Editing a minibinder against an IPExxxVDY family protein

The target is an IPExxxVDY family protein from unclassified Bacteroidota, and the sequence used here may be one domain of it.

Target sequence: MTKAKRHRLTIDSEFNFSIFGIHTSEKDYKLCWLINEHLSLKLSKSEDIFLEAKNGVIHNYSAYSHFDDNEEILYRLISNKNGVNYLVEELKNIDFIFQIFDKDNVSKISSDLKKVENVLGVIKIDLKLIKAKSKQLFEI

Its binding site is made mostly of strands and loops, with hydrophobic side chains interspersed among acidic ones. The binder has 67 residues and meets this surface with two helices.

Starting binder sequence: DYLAELREFYKGFVRAYLAQLDDLWRRLGQSTDKETSADLRRQILSVASALSTTLQQLADVRKAAAQ

This is the structural model for those sequences.
Amino acid sequence: MTKAKRHRLTIDSEFNFSIFGIHTSEKDYKLCWLINEHLSLKLSKSEDIFLEAKNGVIHNYSAYSHFDDNEEILYRLISNKNGVNYLVEELKNIDFIFQIFDKDNVSKISSDLKKVENVLGVIKIDLKLIKAKSKQLFEI
Amino acid sequence: DYLAELREFYKGFVRAYLAQLDDLWRRLGQSTDKETSADLRRQILSVASALSTTLQQLADVRKAAAQ
Repeated sequence: MTKAKRHRLTIDSEFNFSIFGIHTSEKDYKLCWLINEHLSLKLSKSEDIFLEAKNGVIHNYSAYSHFDDNEEILYRLISNKNGVNYLVEELKNIDFIFQIFDKDNVSKISSDLKKVENVLGVIKIDLKLIKAKSKQLFEI
Repeated sequence: DYLAELREFYKGFVRAYLAQLDDLWRRLGQSTDKETSADLRRQILSVASALSTTLQQLADVRKAAAQ
């Protein structure tokens, strides 16, 4: 009986999604349209996410989503910026977060996102490097 | 096919949870009361957790059906 084997399995199965940071000057609705066209998705506007900043002021962040009936995968596109405020503060150079509830096909998604017009950068976000408080924002 | 029916059942929950989250975010955005806002945030976390679990269950059933 090995304790190391059980410990490793627990760590590897913590999340059922992958997230990508997108750097772009595009507006949310335009980026949504471009992603839909290039990745053949059907993202549509969902309600904004609201977060209280340190000064007590509530800021909103646009959100888009689509649950694909055939693949049975949920996709989300979320704004990370509102003026000088950030949804996820440790991701300061990231304008949008693209979330996919699937662990497979990660490299294809990254490659496809990089081909979208006016996308200046794409990085897969390592959830181990994100603070626990911020991780809760990706579960919503 | 039982597994196919189970996947359709879980998809129904996914859509219901997404609708619930939309409603909760809308209500939070309109809230001016600290206690109400805190309660809405707790409900959002609860529904989001259920959504994540259901998506995992759906993925597990789909993988089982592919054997």

At the outset, binder Leu55 rests against target Phe67, Leu74 and Phe101, and binder Trp25 against target Ile49, Phe50 and Ile140. Basic binder side chains pair with target Glu47, Asp69 and Glu72. All structures, and all verdicts on whether an edit strengthens, weakens or maintains binding, are computed rather than measured. Each design is made from, and compared with, the best binder so far, called the parent sequence.

1. Arg15Ser, Leu45Lys, Leu55Lys and Gln56Asn are together predicted to be strongly deleterious. No reliable bound structure emerges. In the parent sequence, Leu55 occupies a hydrophobic patch, where a lysine charge would probably be costly to bury. Serine at position 15 also cannot keep the salt bridge to target Asp69.

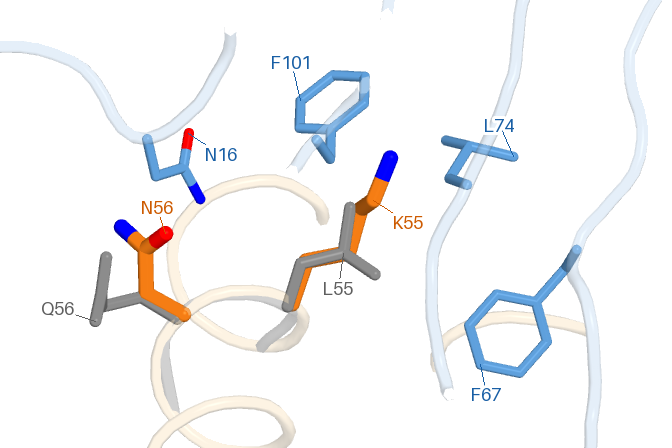
Leu55Lys and Gln56Asn overlaid on the parent pose near target Asn16, Phe67, Leu74 and Phe101, with old side chains gray, new ones orange and target residues blue. Dashes in these pictures mark polar contacts in a single prediction; the discussion ignores those that don't recur across predictions.

2. Leu3Tyr, Leu45Met and Ser52Asn give a predicted gain. Binder Tyr3 and Met45 make no lasting contact, while Asn52, on helix 2, keeps the backbone hydrogen bond to target Asn16 but lacks serine's additional one. Binder Lys11 gains a salt bridge to target Asp69, although binder Glu8 brings a like charge close by. These contacts do not clearly explain the gain. All three edits carry forward.

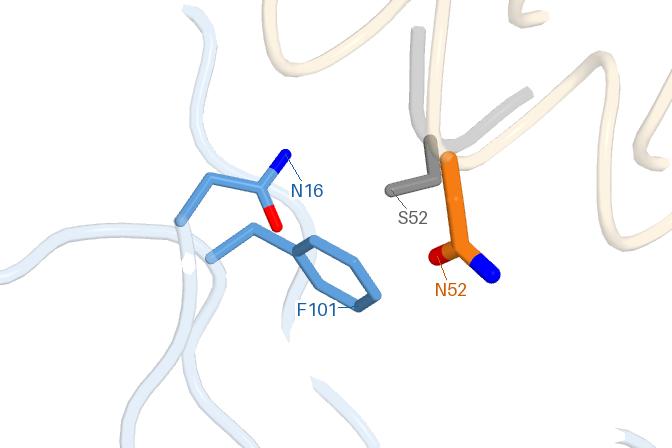
Ser52Asn beside target Asn16 and Phe101.

3. With Arg7Lys, Lys11Glu, Leu18Tyr and Leu55Pro, the design ranks far lower. Its placement is uncertain, but the old contacts suggest two problems. Glutamate at position 11 would face target Asp69 and Glu72, turning attraction into repulsion. Proline at 55 removes the leucine's packing and may distort helix 2.

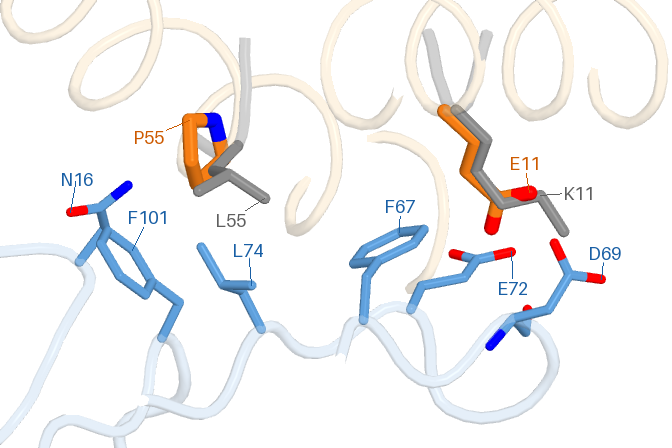
Lys11Glu and Leu55Pro overlaid on the parent pose, with target Phe67, Asp69, Glu72, Leu74 and Phe101.

4. Trp25Phe, Gly29Ala and Leu55Gln are predicted to impair binding severely. On helix 1, Phe25 touches target Glu47, Ile49 and Ile140 but leaves Phe50, which binder Ala29 now meets. Binder Gln55 retains target Phe101 while losing Phe67 and Leu74, and binder Asn52 loses its hydrogen bond. A polar amide in the hydrophobic patch is a plausible cause, though it is not tested alone.

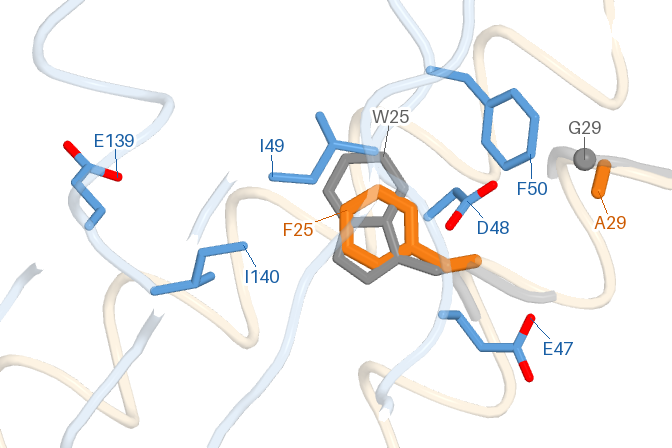
Trp25Phe and Gly29Ala near target Glu47, Ile49, Phe50 and Ile140.

5. Arg7Lys, Arg26Lys, Lys34His and Leu55Gly produce a large predicted loss. The complex cannot be modelled reliably. Both lysines conserve charge, whereas glycine leaves nothing to cover target Phe67, Leu74 and Phe101 and tends to destabilize helices. That makes Leu55Gly the likeliest contributor.

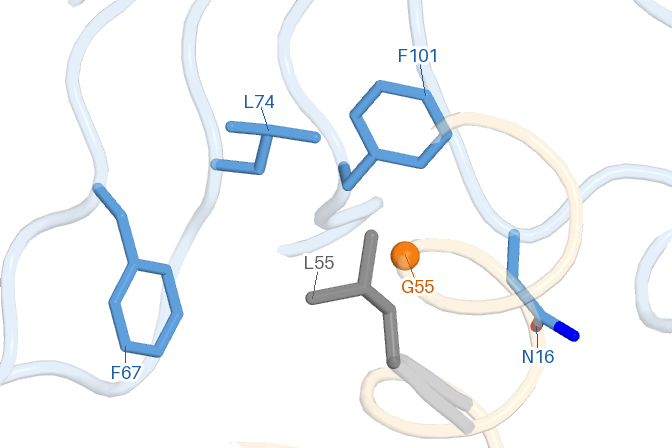
Leu55Gly with target Asn16, Phe67, Leu74 and Phe101.

6. Arg15Tyr, Asp33Ser, Met45Ile and Ala50Met are predicted to improve binding. On helix 1, Tyr15 trades the salt bridge with target Asp69 for a hydrogen bond and adds packing against target Phe67, so its hydroxyl and ring each find a suitable partner. On helix 2, Ile45 reaches target Glu139, to which binder Arg41 now makes a salt bridge and a backbone hydrogen bond. Either region could account for the gain, while binder Ser33 and Met50 stay off the interface. All four edits enter the parent sequence.

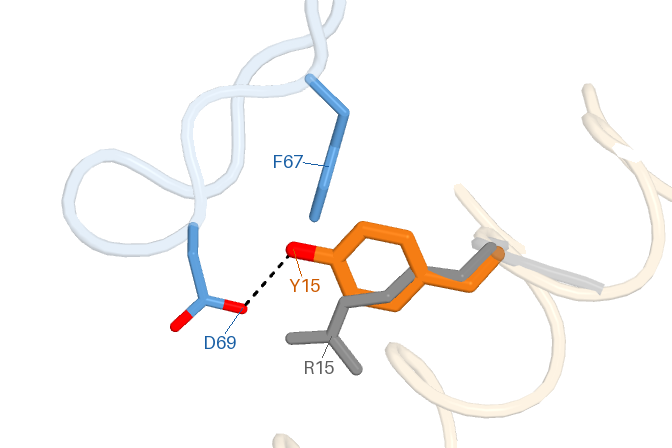
Arg15Tyr beside target Phe67 and Asp69.

7. The design with Leu6Lys and Ser49Trp ranks higher. Binder Ser49, on helix 2, only grazes target His7, but the much larger tryptophan lies against target Phe138. This added nonpolar contact probably helps. Binder position 6 has no persistent contact before or after, although an indirect effect remains possible. Both edits are kept.

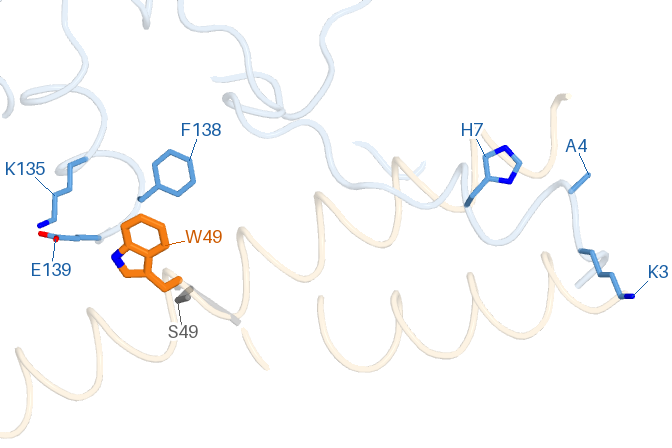
Ser49Trp among target His7, Lys135, Phe138 and Glu139.

8. Asp22Ile and Arg41Leu are predicted to be highly deleterious. No dependable pose is found. In the parent sequence, Asp22 hydrogen-bonds to the backbone of target Glu47, and Arg41 engages both the backbone and the charge of target Glu139. Aliphatic side chains can do neither job, which likely explains the loss.

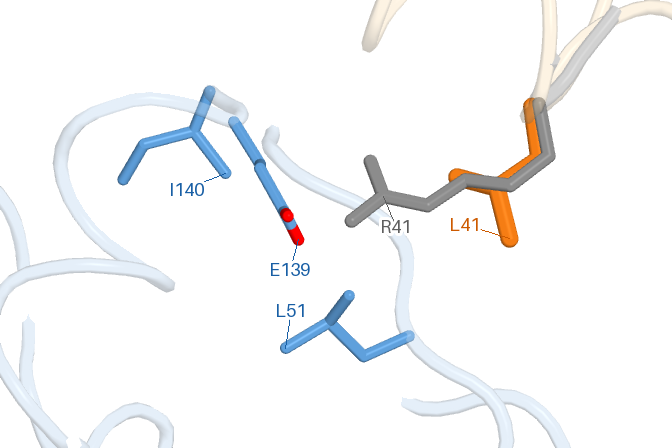
Arg41Leu overlaid on the parent pose near target Leu51, Glu139 and Ile140.

9. With Tyr2Arg, Arg26Glu, Lys34Glu and Ala64Val, the binder is predicted to bind much worse. Its position on the target is unresolved. Of the residues replaced, only Arg26 makes steady contact, with target Glu47. Glutamate there may be repelled, and the two reversals from positive to negative seem ill suited to an acidic site.

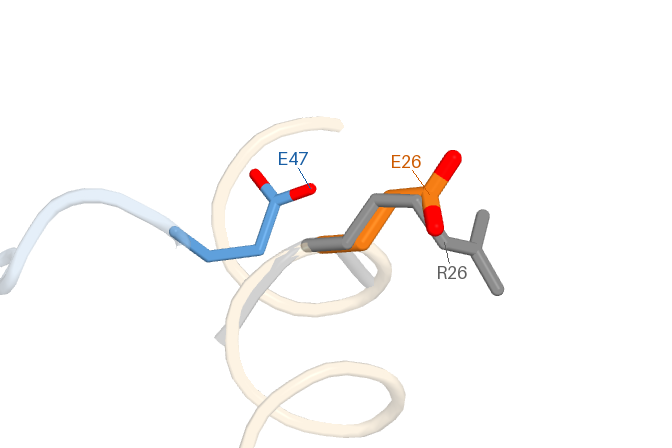
Arg26Glu overlaid on the parent pose beside target Glu47.

10. Gly29Ala and Gln56Met lead to a predicted loss. Binder Ala29 meets target Phe50 more fully than glycine does, and Met56 keeps the contact with target Asn16. However, the binder shifts: its Ile44 gains target Ile140, but its Leu28 leaves target Phe50, and target Glu139 loses the salt bridge from binder Arg41 and the packing from binder Ile45. The losses appear to outweigh the additions.

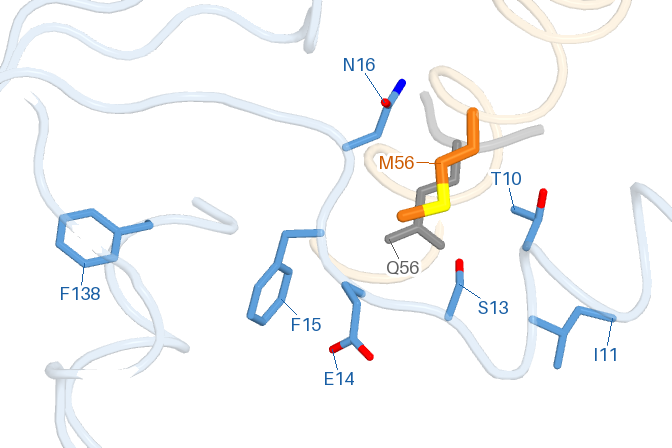
Gln56Met near target Ile11, Phe15, Asn16 and Phe138.

11. Leu18Val, Leu28Lys and Leu55Tyr yield a design that ranks lower. Binder Val18 still touches target Leu74, and binder Lys28 adds a salt bridge to target Glu52 and a hydrogen bond to the target's Phe50 backbone. Binder Tyr55 hydrogen-bonds to the backbone of target Glu72 and Leu74, but both it and binder Leu58 lose target Phe67. The new polar bonds may not repay that lost hydrophobic packing.

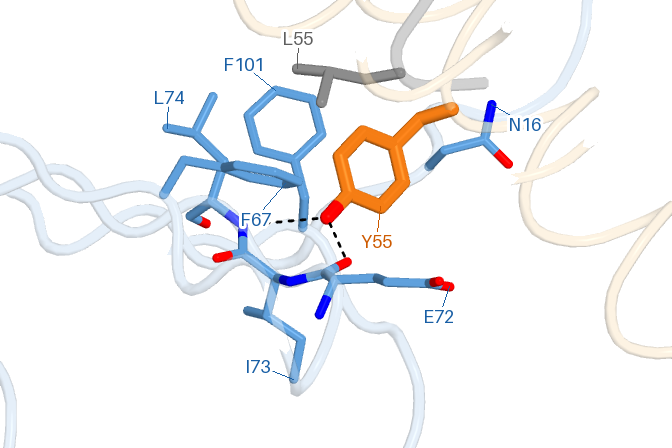
Leu55Tyr with target Phe67, Glu72, Leu74 and Phe101.

12. Tyr2Arg, Tyr15Arg, Glu35Ala and Asn52Ile are predicted to impair binding greatly. There is no trustworthy complex to inspect. In the current parent sequence, Asn52 lies against target Phe138 and hydrogen-bonds to its backbone, a bond the isoleucine side chain cannot make. Restoring Arg15 also removes the ring that meets target Phe67, so both edits may contribute.

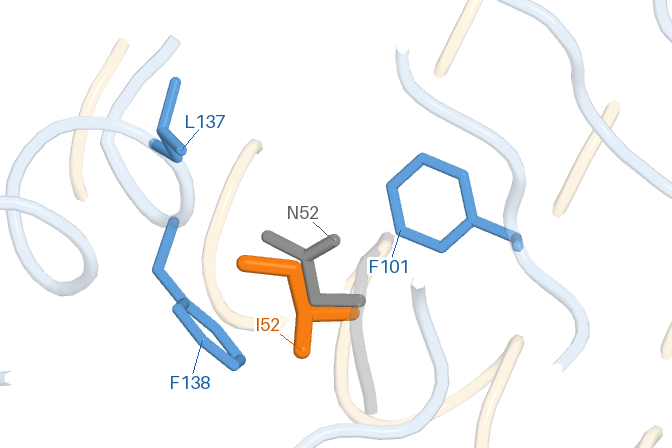
Asn52Ile overlaid on the parent pose near target Phe101, Leu137 and Phe138.

13. Leu18Ile and Asn52Gln are predicted to be neutral. Binder Gln52 preserves the hydrogen bond to the backbone of target Phe138 and reaches target Phe101, while binder Ile18 makes only faint contact with target Leu74. Either amide seems acceptable at position 52, though small opposing effects could be cancelling. The parent sequence is unchanged.

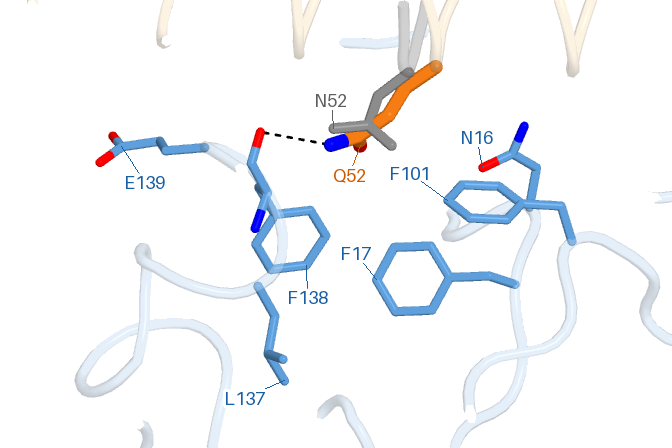
Asn52Gln among target Asn16, Phe101, Leu137 and Phe138.

14. Val14Ala, Asp22Asn, Asn52Leu and Ala64Phe bring a large predicted loss. Binder Leu52 settles against target Ile11, Phe15, Phe17 and Phe101 but gives up the hydrogen bond to Phe138. Binder Ala14 scarcely reaches target Phe67, Asn22 keeps the aspartate's contacts, and Phe64 makes none that last. The missing bond, the smaller side chain at 14 or the lost charge at 22 could each matter.

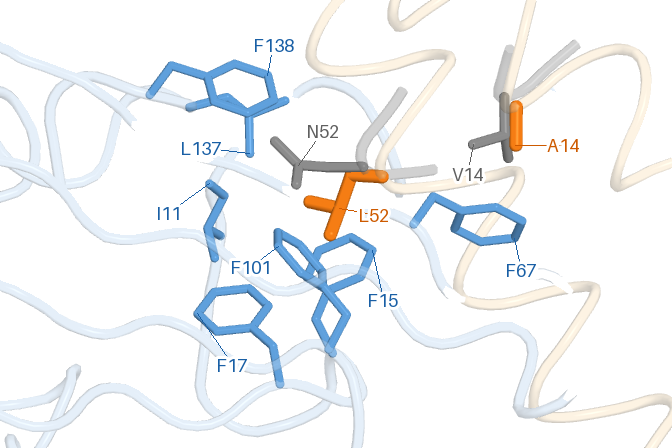
Asn52Leu and Val14Ala with target Ile11, Phe15, Phe17, Phe67, Phe101 and Phe138.

15. The design carrying Arg7Tyr and Asp22Asn ranks far lower. It cannot be placed with confidence. Tyrosine cannot replace the salt bridge from binder Arg7 to target Glu72, which offers one explanation. Asparagine can still bond to the backbone of target Glu47, as in design 14, so any cost at position 22 may lie in the change of charge.

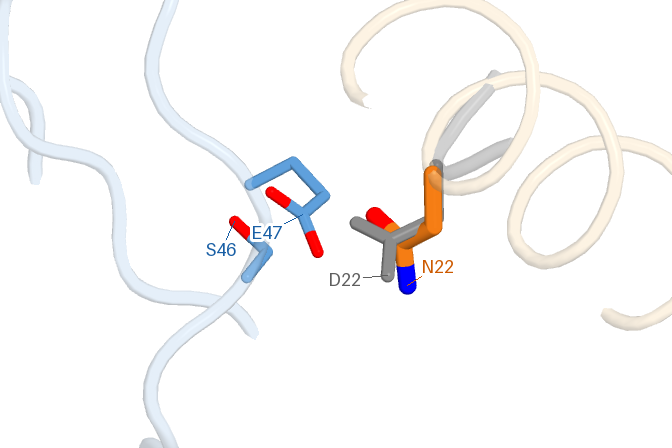
Asp22Asn overlaid on the parent pose beside target Ser46 and Glu47.

16. Leu28Phe, Ile44Trp and Ile45Val are predicted to be strongly deleterious. Binder Phe28 keeps target Phe50 and adds target Ile58, but neither Trp44 nor Val45 on helix 2 holds a contact. The salt bridge from binder Arg41 to target Glu139 disappears, as does the packing of binder Trp25 against target Ile140. A poorer fit around the target's C-terminal residues is the probable cause.

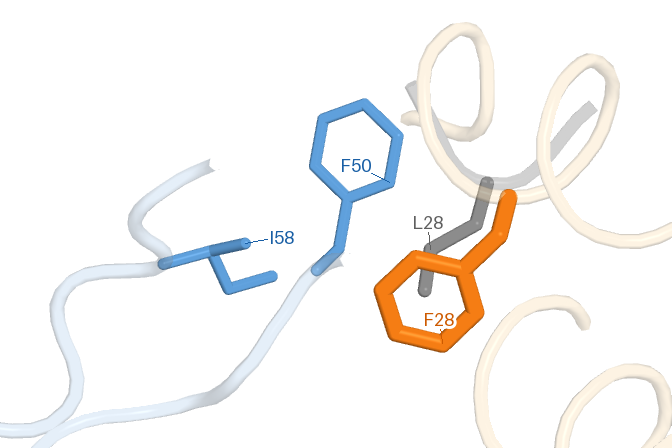
Leu28Phe beside target Phe50 and Ile58.

17. With Arg7Leu, Asp22Asn, Ala48Met and Leu51Ile, the binder is predicted to bind far worse. Its Leu7 forfeits the salt bridge to target Glu72, while its Asn22 keeps the old contacts and Ile51 remains marginal. Binder Met48 touches target Leu137 and Ile140 in place of Glu139 and Ile140. The pose moves, and target Glu139 loses its salt bridge with binder Arg41 and its contact with binder Ile45, perhaps because methionine needs more room than alanine.

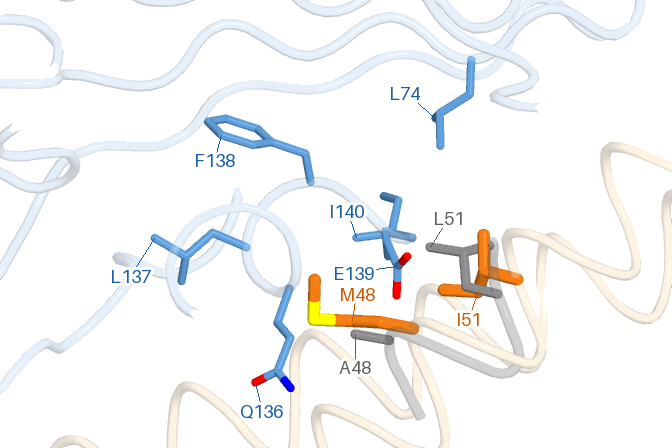
Ala48Met and Leu51Ile near target Leu74, Leu137, Glu139 and Ile140.

18. Tyr3Met, Arg7Lys and Gln67Glu result in a predicted loss. Binder Lys7 retains both the packing and the salt bridge with target Glu72, and binder positions 3 and 67 remain off the interface. The contacts do not explain this result.

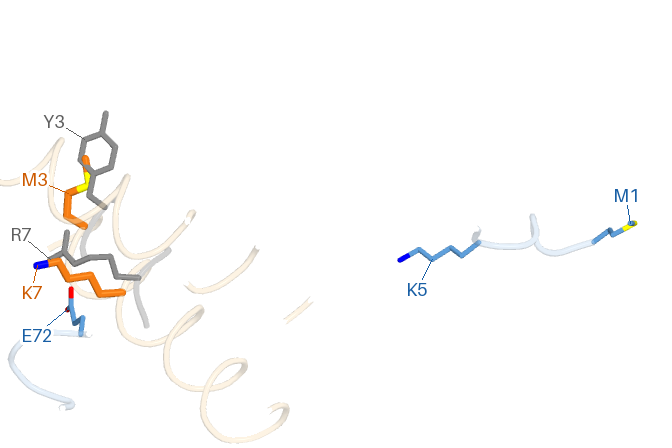
Arg7Lys and Tyr3Met with target Met1, Lys5 and Glu72.

Design 7 is the best overall. It ranks far higher than the start, and its interface is predicted with confidence. Its net edits are Leu3Tyr, Leu6Lys, Arg15Tyr, Asp33Ser, Leu45Ile, Ser49Trp, Ala50Met and Ser52Asn.

Final binder sequence: DYYAEKREFYKGFVYAYLAQLDDLWRRLGQSTSKETSADLRRQIISVAWMLNTTLQQLADVRKAAAQ

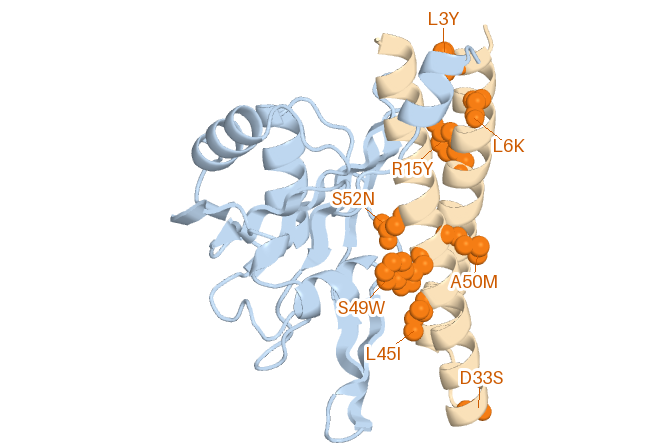
The whole final complex, with the target pale blue, the binder pale orange and side chains that differ from the start as orange spheres.

The predictions favor a binder that covers target Phe67, Leu74 and Phe101 with aliphatic side chains, centered on binder Leu55 and supported by Val14, Leu18 and Leu58. Aromatic residues extend that surface: binder Tyr15 at target Phe67 and Asp69, binder Trp25 at target Ile49, Phe50 and Ile140, and binder Trp49 at target Phe138.

Around this core, they favor positive charge at binder positions 7, 11 and 62 facing target Glu72, at 26 facing target Glu47, and at 41 facing target Glu139, with binder Ile45 and a small Ala48 nearby. Hydrogen bonds to the target backbone come from an aspartate at binder position 22 and an amide side chain at 52.

Because edits always come in groups, these preferences are inferences. The predictions disfavor designs that put a charged or polar residue, glycine or proline at binder position 55, replace Asp22, make position 52 aliphatic, add bulk at 44 or 48, or remove the positive charge at 7, 11, 26 or 41.